Biochemist: The target is thymidylate synthase from Erythrobacteraceae, possibly just one domain of it.

Target sequence: MDSETVIARNEDIVAREVGGETVLLDLQGGTYYGLNEVGGRIWAMLETDSHSIAAICDVLETEFDAARGELEADVKALTADLKENGLVSLTG

Starting nanobody: QVQLVETGGGSVQAGDSLTLSCAASERVFSFARMGWYRQVPGKEREPVAALGKSGSLMNYADSVEGRFTISRDNAKNTMYLRMSSLKPEDTAVYYCAANREPSEDGSFDYWGQGTQVTVSS

Structural biologist: Every structure and outcome here is a computed prediction, with no experiment to confirm it.

Biochemist: Numbering sequentially along each chain, take the nanobody mutations Phe29Asp and Asn59Lys. Good idea or bad idea for binding?

Structural biologist: Good idea: predicted affinity rises sharply, and this becomes the working design. In CDR2, Asn59 rests against target Tyr33, while the longer lysine also reaches Thr31. Position 29, in CDR1, makes no lasting contact either way. Lysine's reach may explain the gain, but the mutations aren't tested separately.

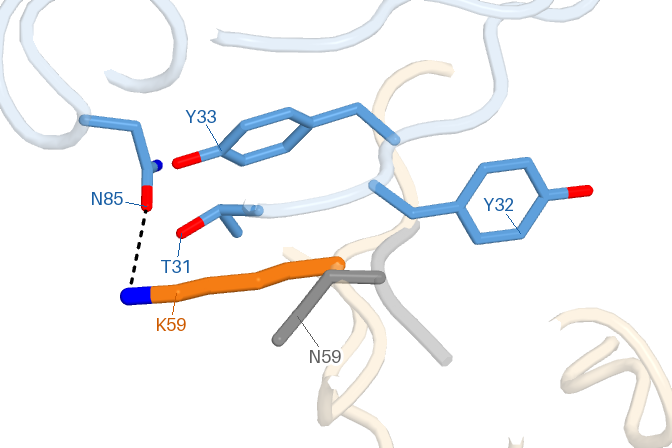
Asn59Lys near target Thr31, Tyr33 and Asn85, with the old side chain gray, the new one orange and target residues blue. Here and below, any dashes link polar atoms that lie close in one sampled model; the text counts only contacts that most of the models share.

Biochemist: Suppose we swap in Leu57Ile. Would that be an upgrade?

Structural biologist: No, a large predicted downgrade. This CDR2 leucine lies between target strand residues Tyr33 and Leu35 and helix residues Asp81 and Leu82, and also touches Leu87. Isoleucine loses Leu87. Branching closer to the backbone probably fits this largely hydrophobic patch less well.

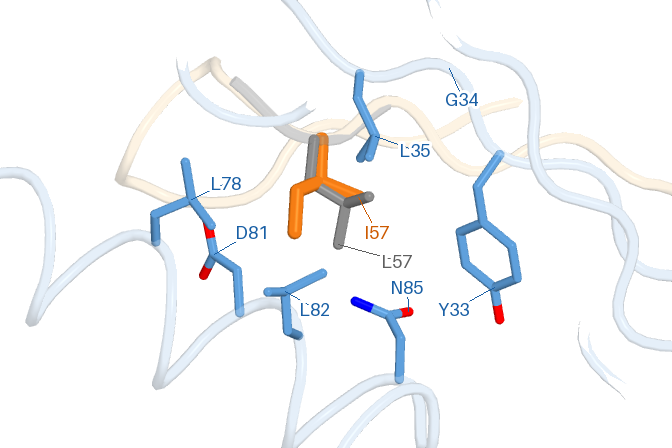
Leu57Ile among target Tyr33, Leu35, Asp81 and Leu82.

Biochemist: With Gly52Asn and Met58Lys, both in CDR2, would binding suffer?

Structural biologist: No, it is predicted to improve, and both carry forward. Gly52 only grazes target Asp81, whereas asparagine hydrogen-bonds to it. Lys58 keeps methionine's backbone hydrogen bond to target Gly34 and trades contact with Leu35 for a salt bridge to Glu21. Both suit acidic partners, so either could help, although the nanobody's Ser54 loses contacts with the target helix.

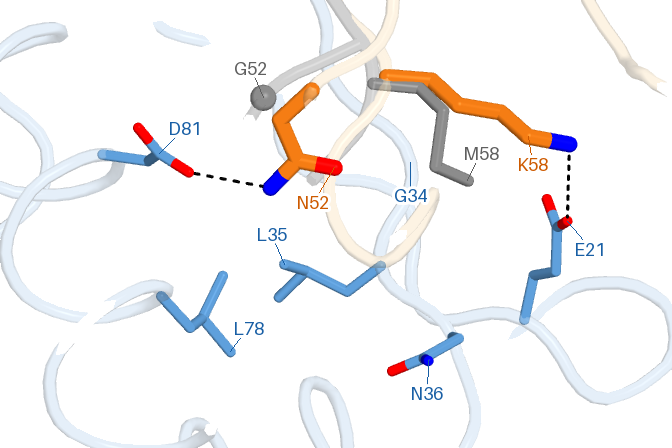
Met58Lys and Gly52Asn near target Glu21, Gly34 and Asp81.

Biochemist: Is a candidate with Asn52Ser and Ser56Thr stronger or weaker than the working design?

Structural biologist: Much weaker, in the prediction. The shorter Ser52 loses the hydrogen bond to target Asp81, a plausible cause. Thr56, also in CDR2, keeps serine's backbone bond to target Asn36 and its contact with Leu78, and sits more closely against Asn36.

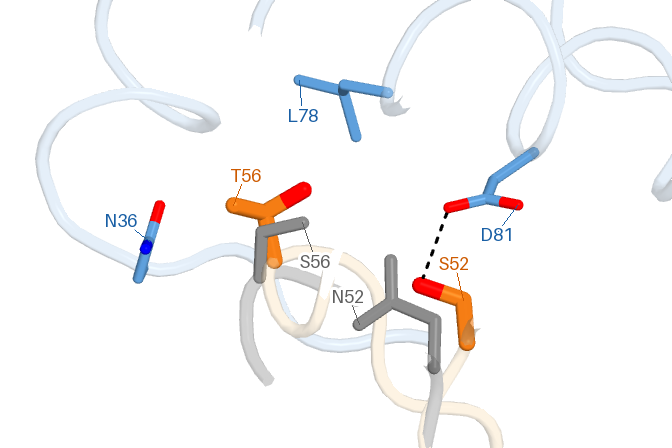
Ser56Thr and Asn52Ser beside target Asn36, Leu78 and Asp81.

Biochemist: Is binding lost with Ser56Gly and Lys59Gln?

Structural biologist: Yes, predicted binding declines steeply. Gly56 retains the backbone bond but no longer touches target Leu78. Gln59 preserves lysine's contact with target Tyr33 and its hydrogen bond to Asn85, but misses Thr31. The nanobody's Asn52 also loses its bond to Asp81, so the cost may be spread across the loop.

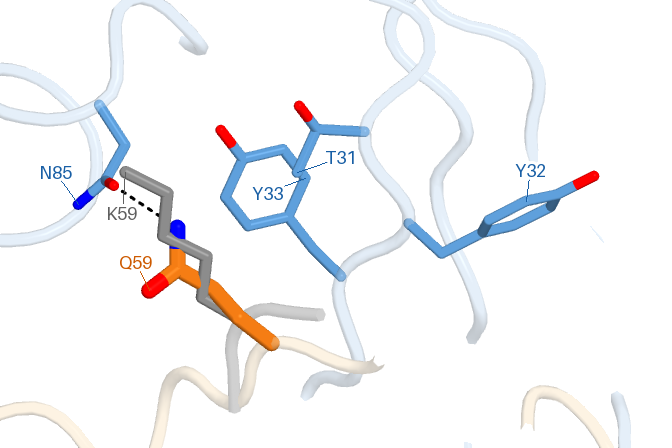
Lys59Gln near target Thr31, Tyr33 and Asn85.

Biochemist: Asn52His with Ser56Ile: good idea or bad?

Structural biologist: Bad; modelled affinity drops a long way. His52 still hydrogen-bonds to target Asp81, and Ile56 keeps the backbone bond while lying against target Asn36 and Leu78. Framework Asp62 loses touch with target Gly30, but the contacts hardly explain so large a drop.

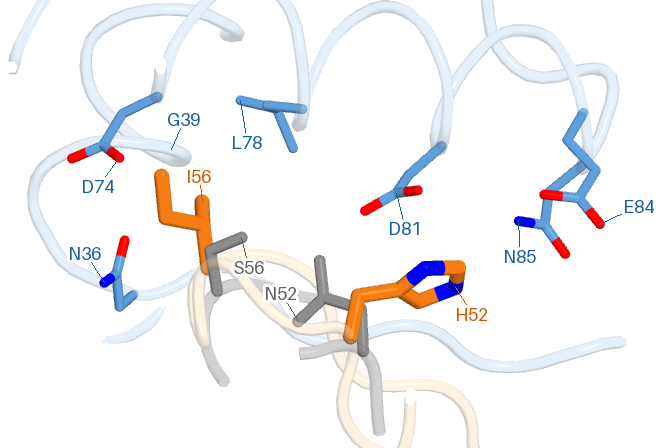
Ser56Ile and Asn52His near target Asn36, Leu78 and Asp81.

Biochemist: Suppose we use Ser56Tyr and Lys58Met. An upgrade?

Structural biologist: No, a major predicted downgrade. Tyr56 adds contacts with target Val38 and Asp74, including a hydrogen bond to the latter. Met58 regains target Leu35 but gives up the Glu21 salt bridge. That charge pair may matter more than the added contacts, or tyrosine may simply be a poor fit.

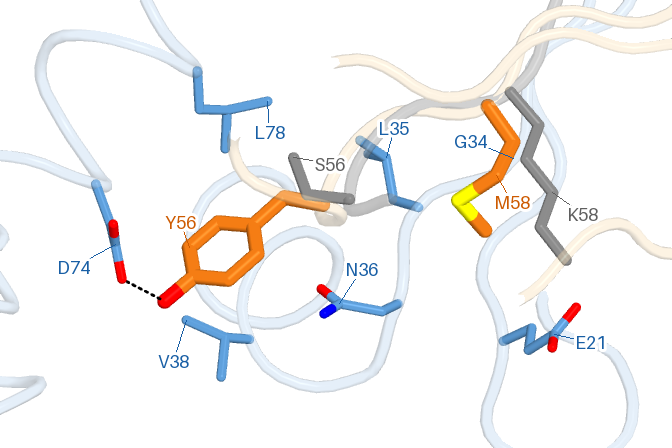
Ser56Tyr and Lys58Met near target Glu21, Leu35, Val38 and Asp74.

Biochemist: Would binding suffer with Leu57Phe?

Structural biologist: No, it improves in the model, and Phe57 joins the working design. The ring keeps leucine's contacts with target Tyr33, Leu35, Asp81 and Leu82, and adds Leu78, Asn85 and Leu87. It probably fills the space between strand and helix more completely. Elsewhere, CDR1's Arg33 gains a salt bridge to target Asp81, and framework Asp62 a hydrogen bond to Thr31.

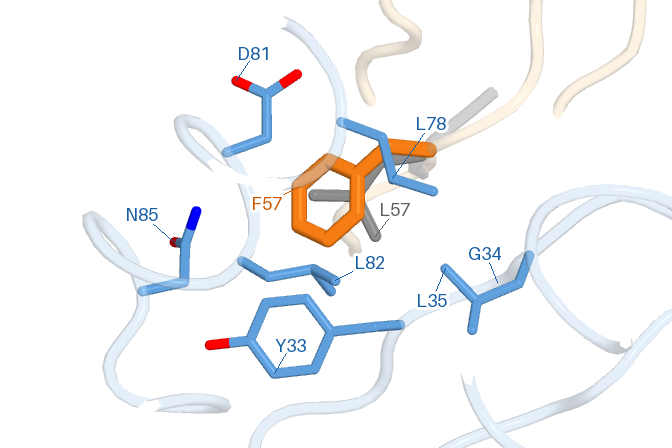
Leu57Phe among target Tyr33, Leu35, Leu78, Leu82 and Asn85.

Biochemist: Does Lys53Met make a stronger or a weaker binder?

Structural biologist: A weaker one, by prediction. Neither side chain at this CDR2 position makes a stable target contact, though the nanobody's Asp62 loses its bond to target Thr31. Removing a positive charge may be unfavorable against this acidic target, but no direct contact shows that.

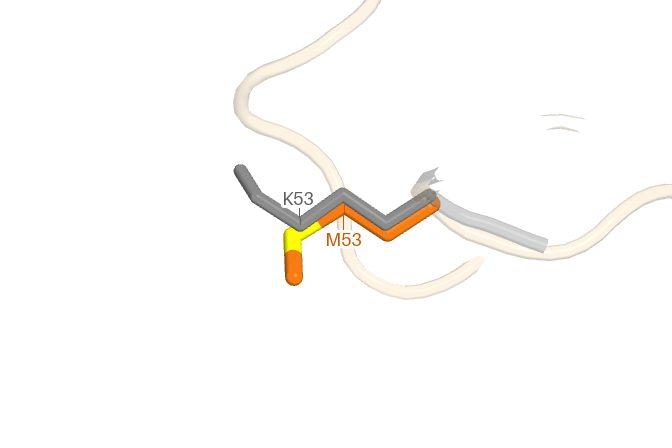
Lys53Met, with no target residue close enough to be drawn.

Biochemist: Is binding lost with Ser54Ala and Gly55Ala?

Structural biologist: No, the model predicts a gain, and both are kept. Before and after, these CDR2 positions only brush target Asn36, with position 54 also skimming Asp74. The nanobody's Phe57 even loses contact with target Leu35. Alanine might steady the loop, since it is less flexible than glycine, but the contacts don't explain the gain.

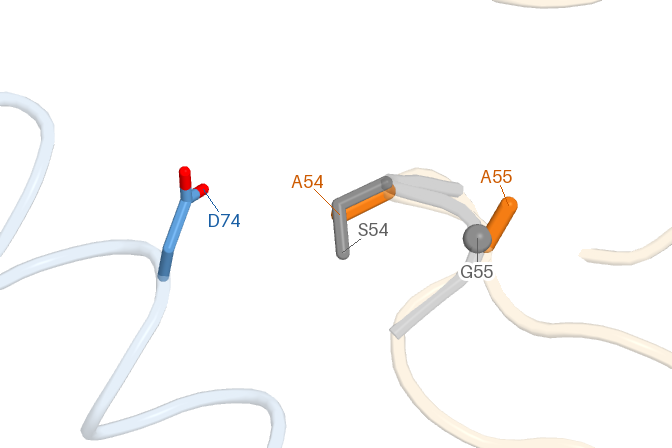
Ser54Ala and Gly55Ala near target Asp74.

Biochemist: Arg33Tyr with Phe57Ser: good idea or bad?

Structural biologist: Bad; predicted binding falls heavily. The model cannot place this candidate reliably, so its contacts are unknown. Tyrosine cannot reproduce arginine's salt bridge to target Asp81, and serine is too small and polar to replace the ring. Either loss could be responsible.

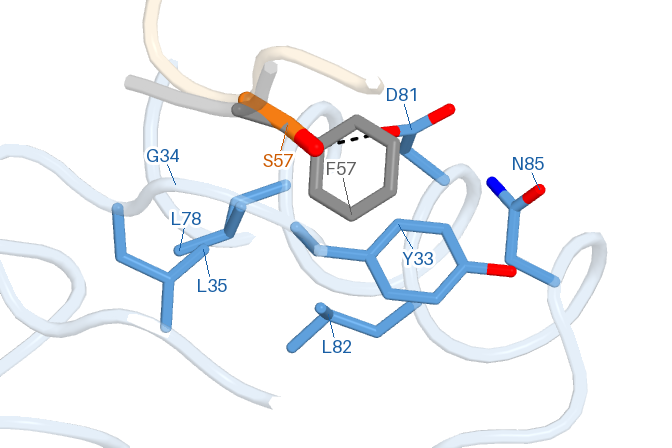
Phe57Ser with target Tyr33, Leu78, Asp81 and Leu82.

Biochemist: Suppose we try Ala54Ile and Phe57Thr. Would that be an upgrade?

Structural biologist: No, a steep predicted downgrade, with the binding orientation uncertain. Isoleucine adds bulk where alanine only skims the target. Threonine is small and branches near the backbone, so it probably covers little of the hydrophobic surface that phenylalanine does.

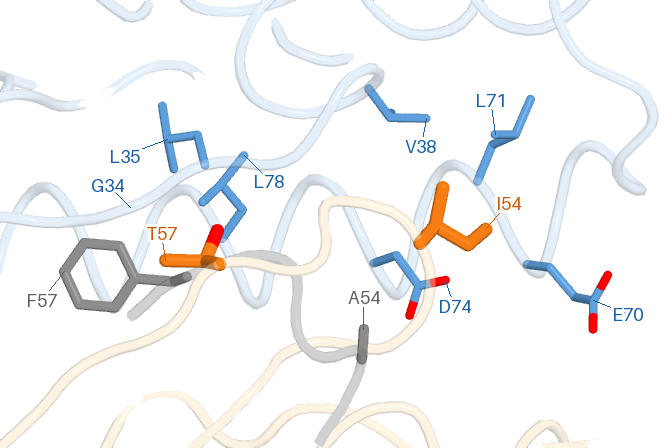
Phe57Thr and Ala54Ile with target Leu35, Asp74 and Leu78.

Biochemist: If we make Ser56Gly and Lys59Tyr, does binding suffer?

Structural biologist: Yes, badly, according to the model, which finds no dependable arrangement. Glycine could loosen the backbone that bonds to target Asn36. Tyrosine replaces the flexible, charged chain that touches target Tyr33 and bonds to Asn85 with a rigid ring. Their effects can't be separated.

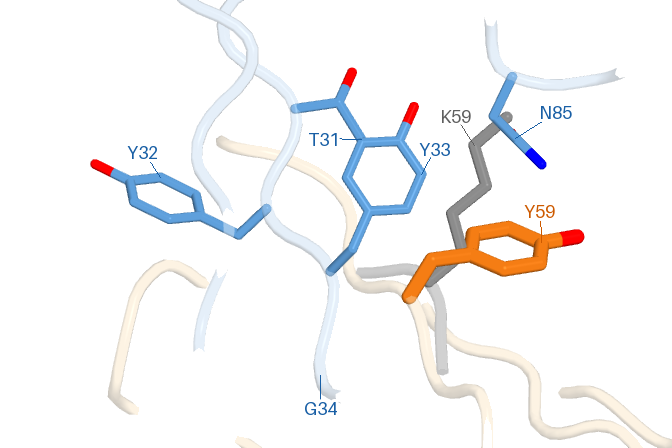
Lys59Tyr with target Thr31, Tyr33 and Asn85.

Biochemist: Stronger or weaker with Ser56Val and Phe57Thr?

Structural biologist: Far weaker in the prediction, and the placement is unreliable. Valine puts a branched side chain at the backbone link to target Asn36, while threonine removes the ring next door. Losing that ring's broad contact is a likely contributor.

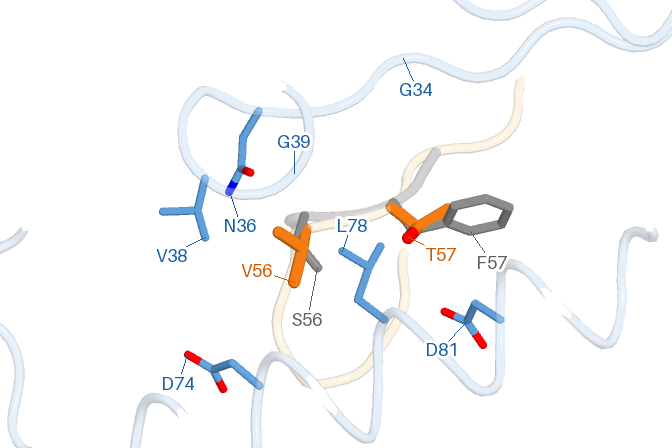
Phe57Thr and Ser56Val with target Asn36, Leu78 and Asp81.

Biochemist: Is binding lost with Arg33Lys and Phe57Pro?

Structural biologist: Yes, predicted binding falls sharply, with no trustworthy geometry to inspect. Lysine keeps the charge that pairs with target Asp81, though with less reach than arginine. Proline removes the aromatic ring and constrains the backbone between the residues bonding to target Asn36 and Gly34, so I suspect it more.

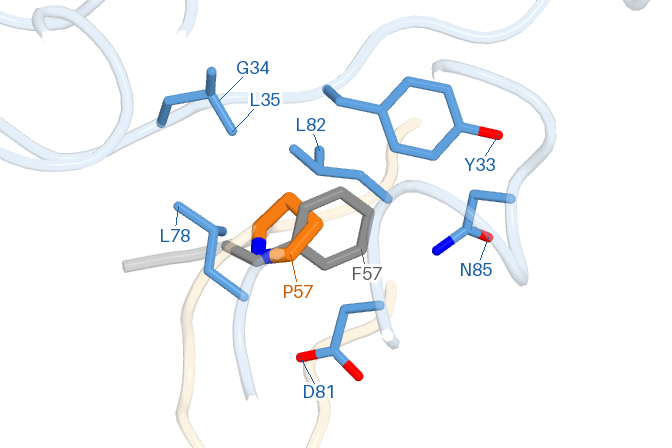
Phe57Pro with target Tyr33, Gly34, Leu78 and Leu82.

Biochemist: Asn52Asp alone: good idea or bad?

Structural biologist: Bad; computed affinity drops greatly. Asparagine's amide can donate a hydrogen bond to target Asp81. Aspartate has almost the same shape but loses that bond and sets a negative charge beside another, so repulsion is the likely explanation.

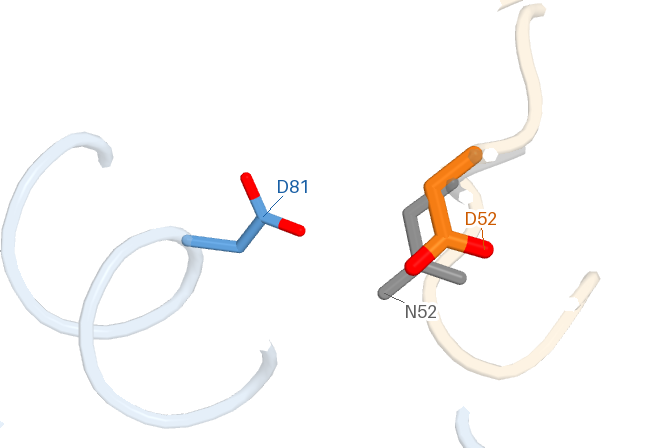
Asn52Asp next to target Asp81.

Biochemist: Suppose we swap in Phe57Tyr and Lys59Tyr. An upgrade?

Structural biologist: No, a large predicted downgrade, and the model can't settle on a placement. Tyr57 keeps the ring but may push a hydroxyl among the target's leucines, while Tyr59 may not reproduce lysine's bond to target Asn85. Lys59Tyr also appears in an earlier poorly scoring pair, so Tyr57 can't be singled out.

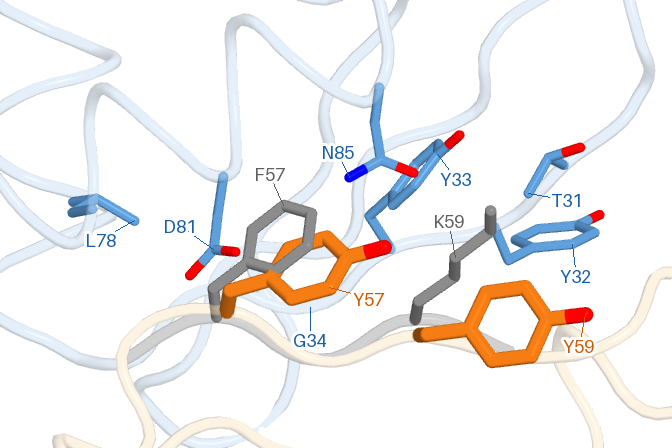
Phe57Tyr and Lys59Tyr laid onto the working design's pose, near target Tyr33, Leu78, Asp81 and Asn85.

Biochemist: Which design comes out best overall?

Structural biologist: The one carrying Phe29Asp, Gly52Asn, Ser54Ala, Gly55Ala, Leu57Phe, Met58Lys and Asn59Lys. It is predicted to bind far better than the starting nanobody, with a confidently modelled interface.

Final sequence: QVQLVETGGGSVQAGDSLTLSCAASERVDSFARMGWYRQVPGKEREPVAALNKAASFKKYADSVEGRFTISRDNAKNTMYLRMSSLKPEDTAVYYCAANREPSEDGSFDYWGQGTQVTVSS

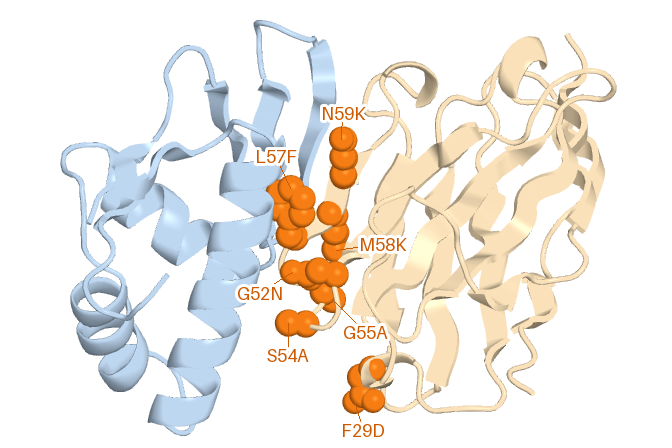
The whole final complex, with the target pale blue, the nanobody pale orange and side chains that differ from the start as orange spheres.

Biochemist: What does this target want from a binder?

Structural biologist: The predictions favor an interface built around CDR2, with a large hydrophobic side chain at position 57 facing target Tyr33, Leu78, Leu82 and Leu87. Phenylalanine does better than leucine there, and leucine much better than isoleucine.

Around it, they favor donors and positive charges: Asn52 and Arg33 for target Asp81, Lys58 for Glu21, and Lys59 along Tyr33 with a bond to Asn85. The backbones of nanobody Ser56, Lys58 and Tyr60 bond to target Asn36, Gly34 and Tyr32 respectively, and Asp62 bonds to Thr31. Alanines at 54 and 55 are favored as a pair, and lysine over methionine at 53.

They argue against a negative charge at 52, beside target Asp81. Small residues or proline at 57, replacements for Ser56, and glutamine or tyrosine at 59 also look unfavorable, though all appear only alongside other mutations.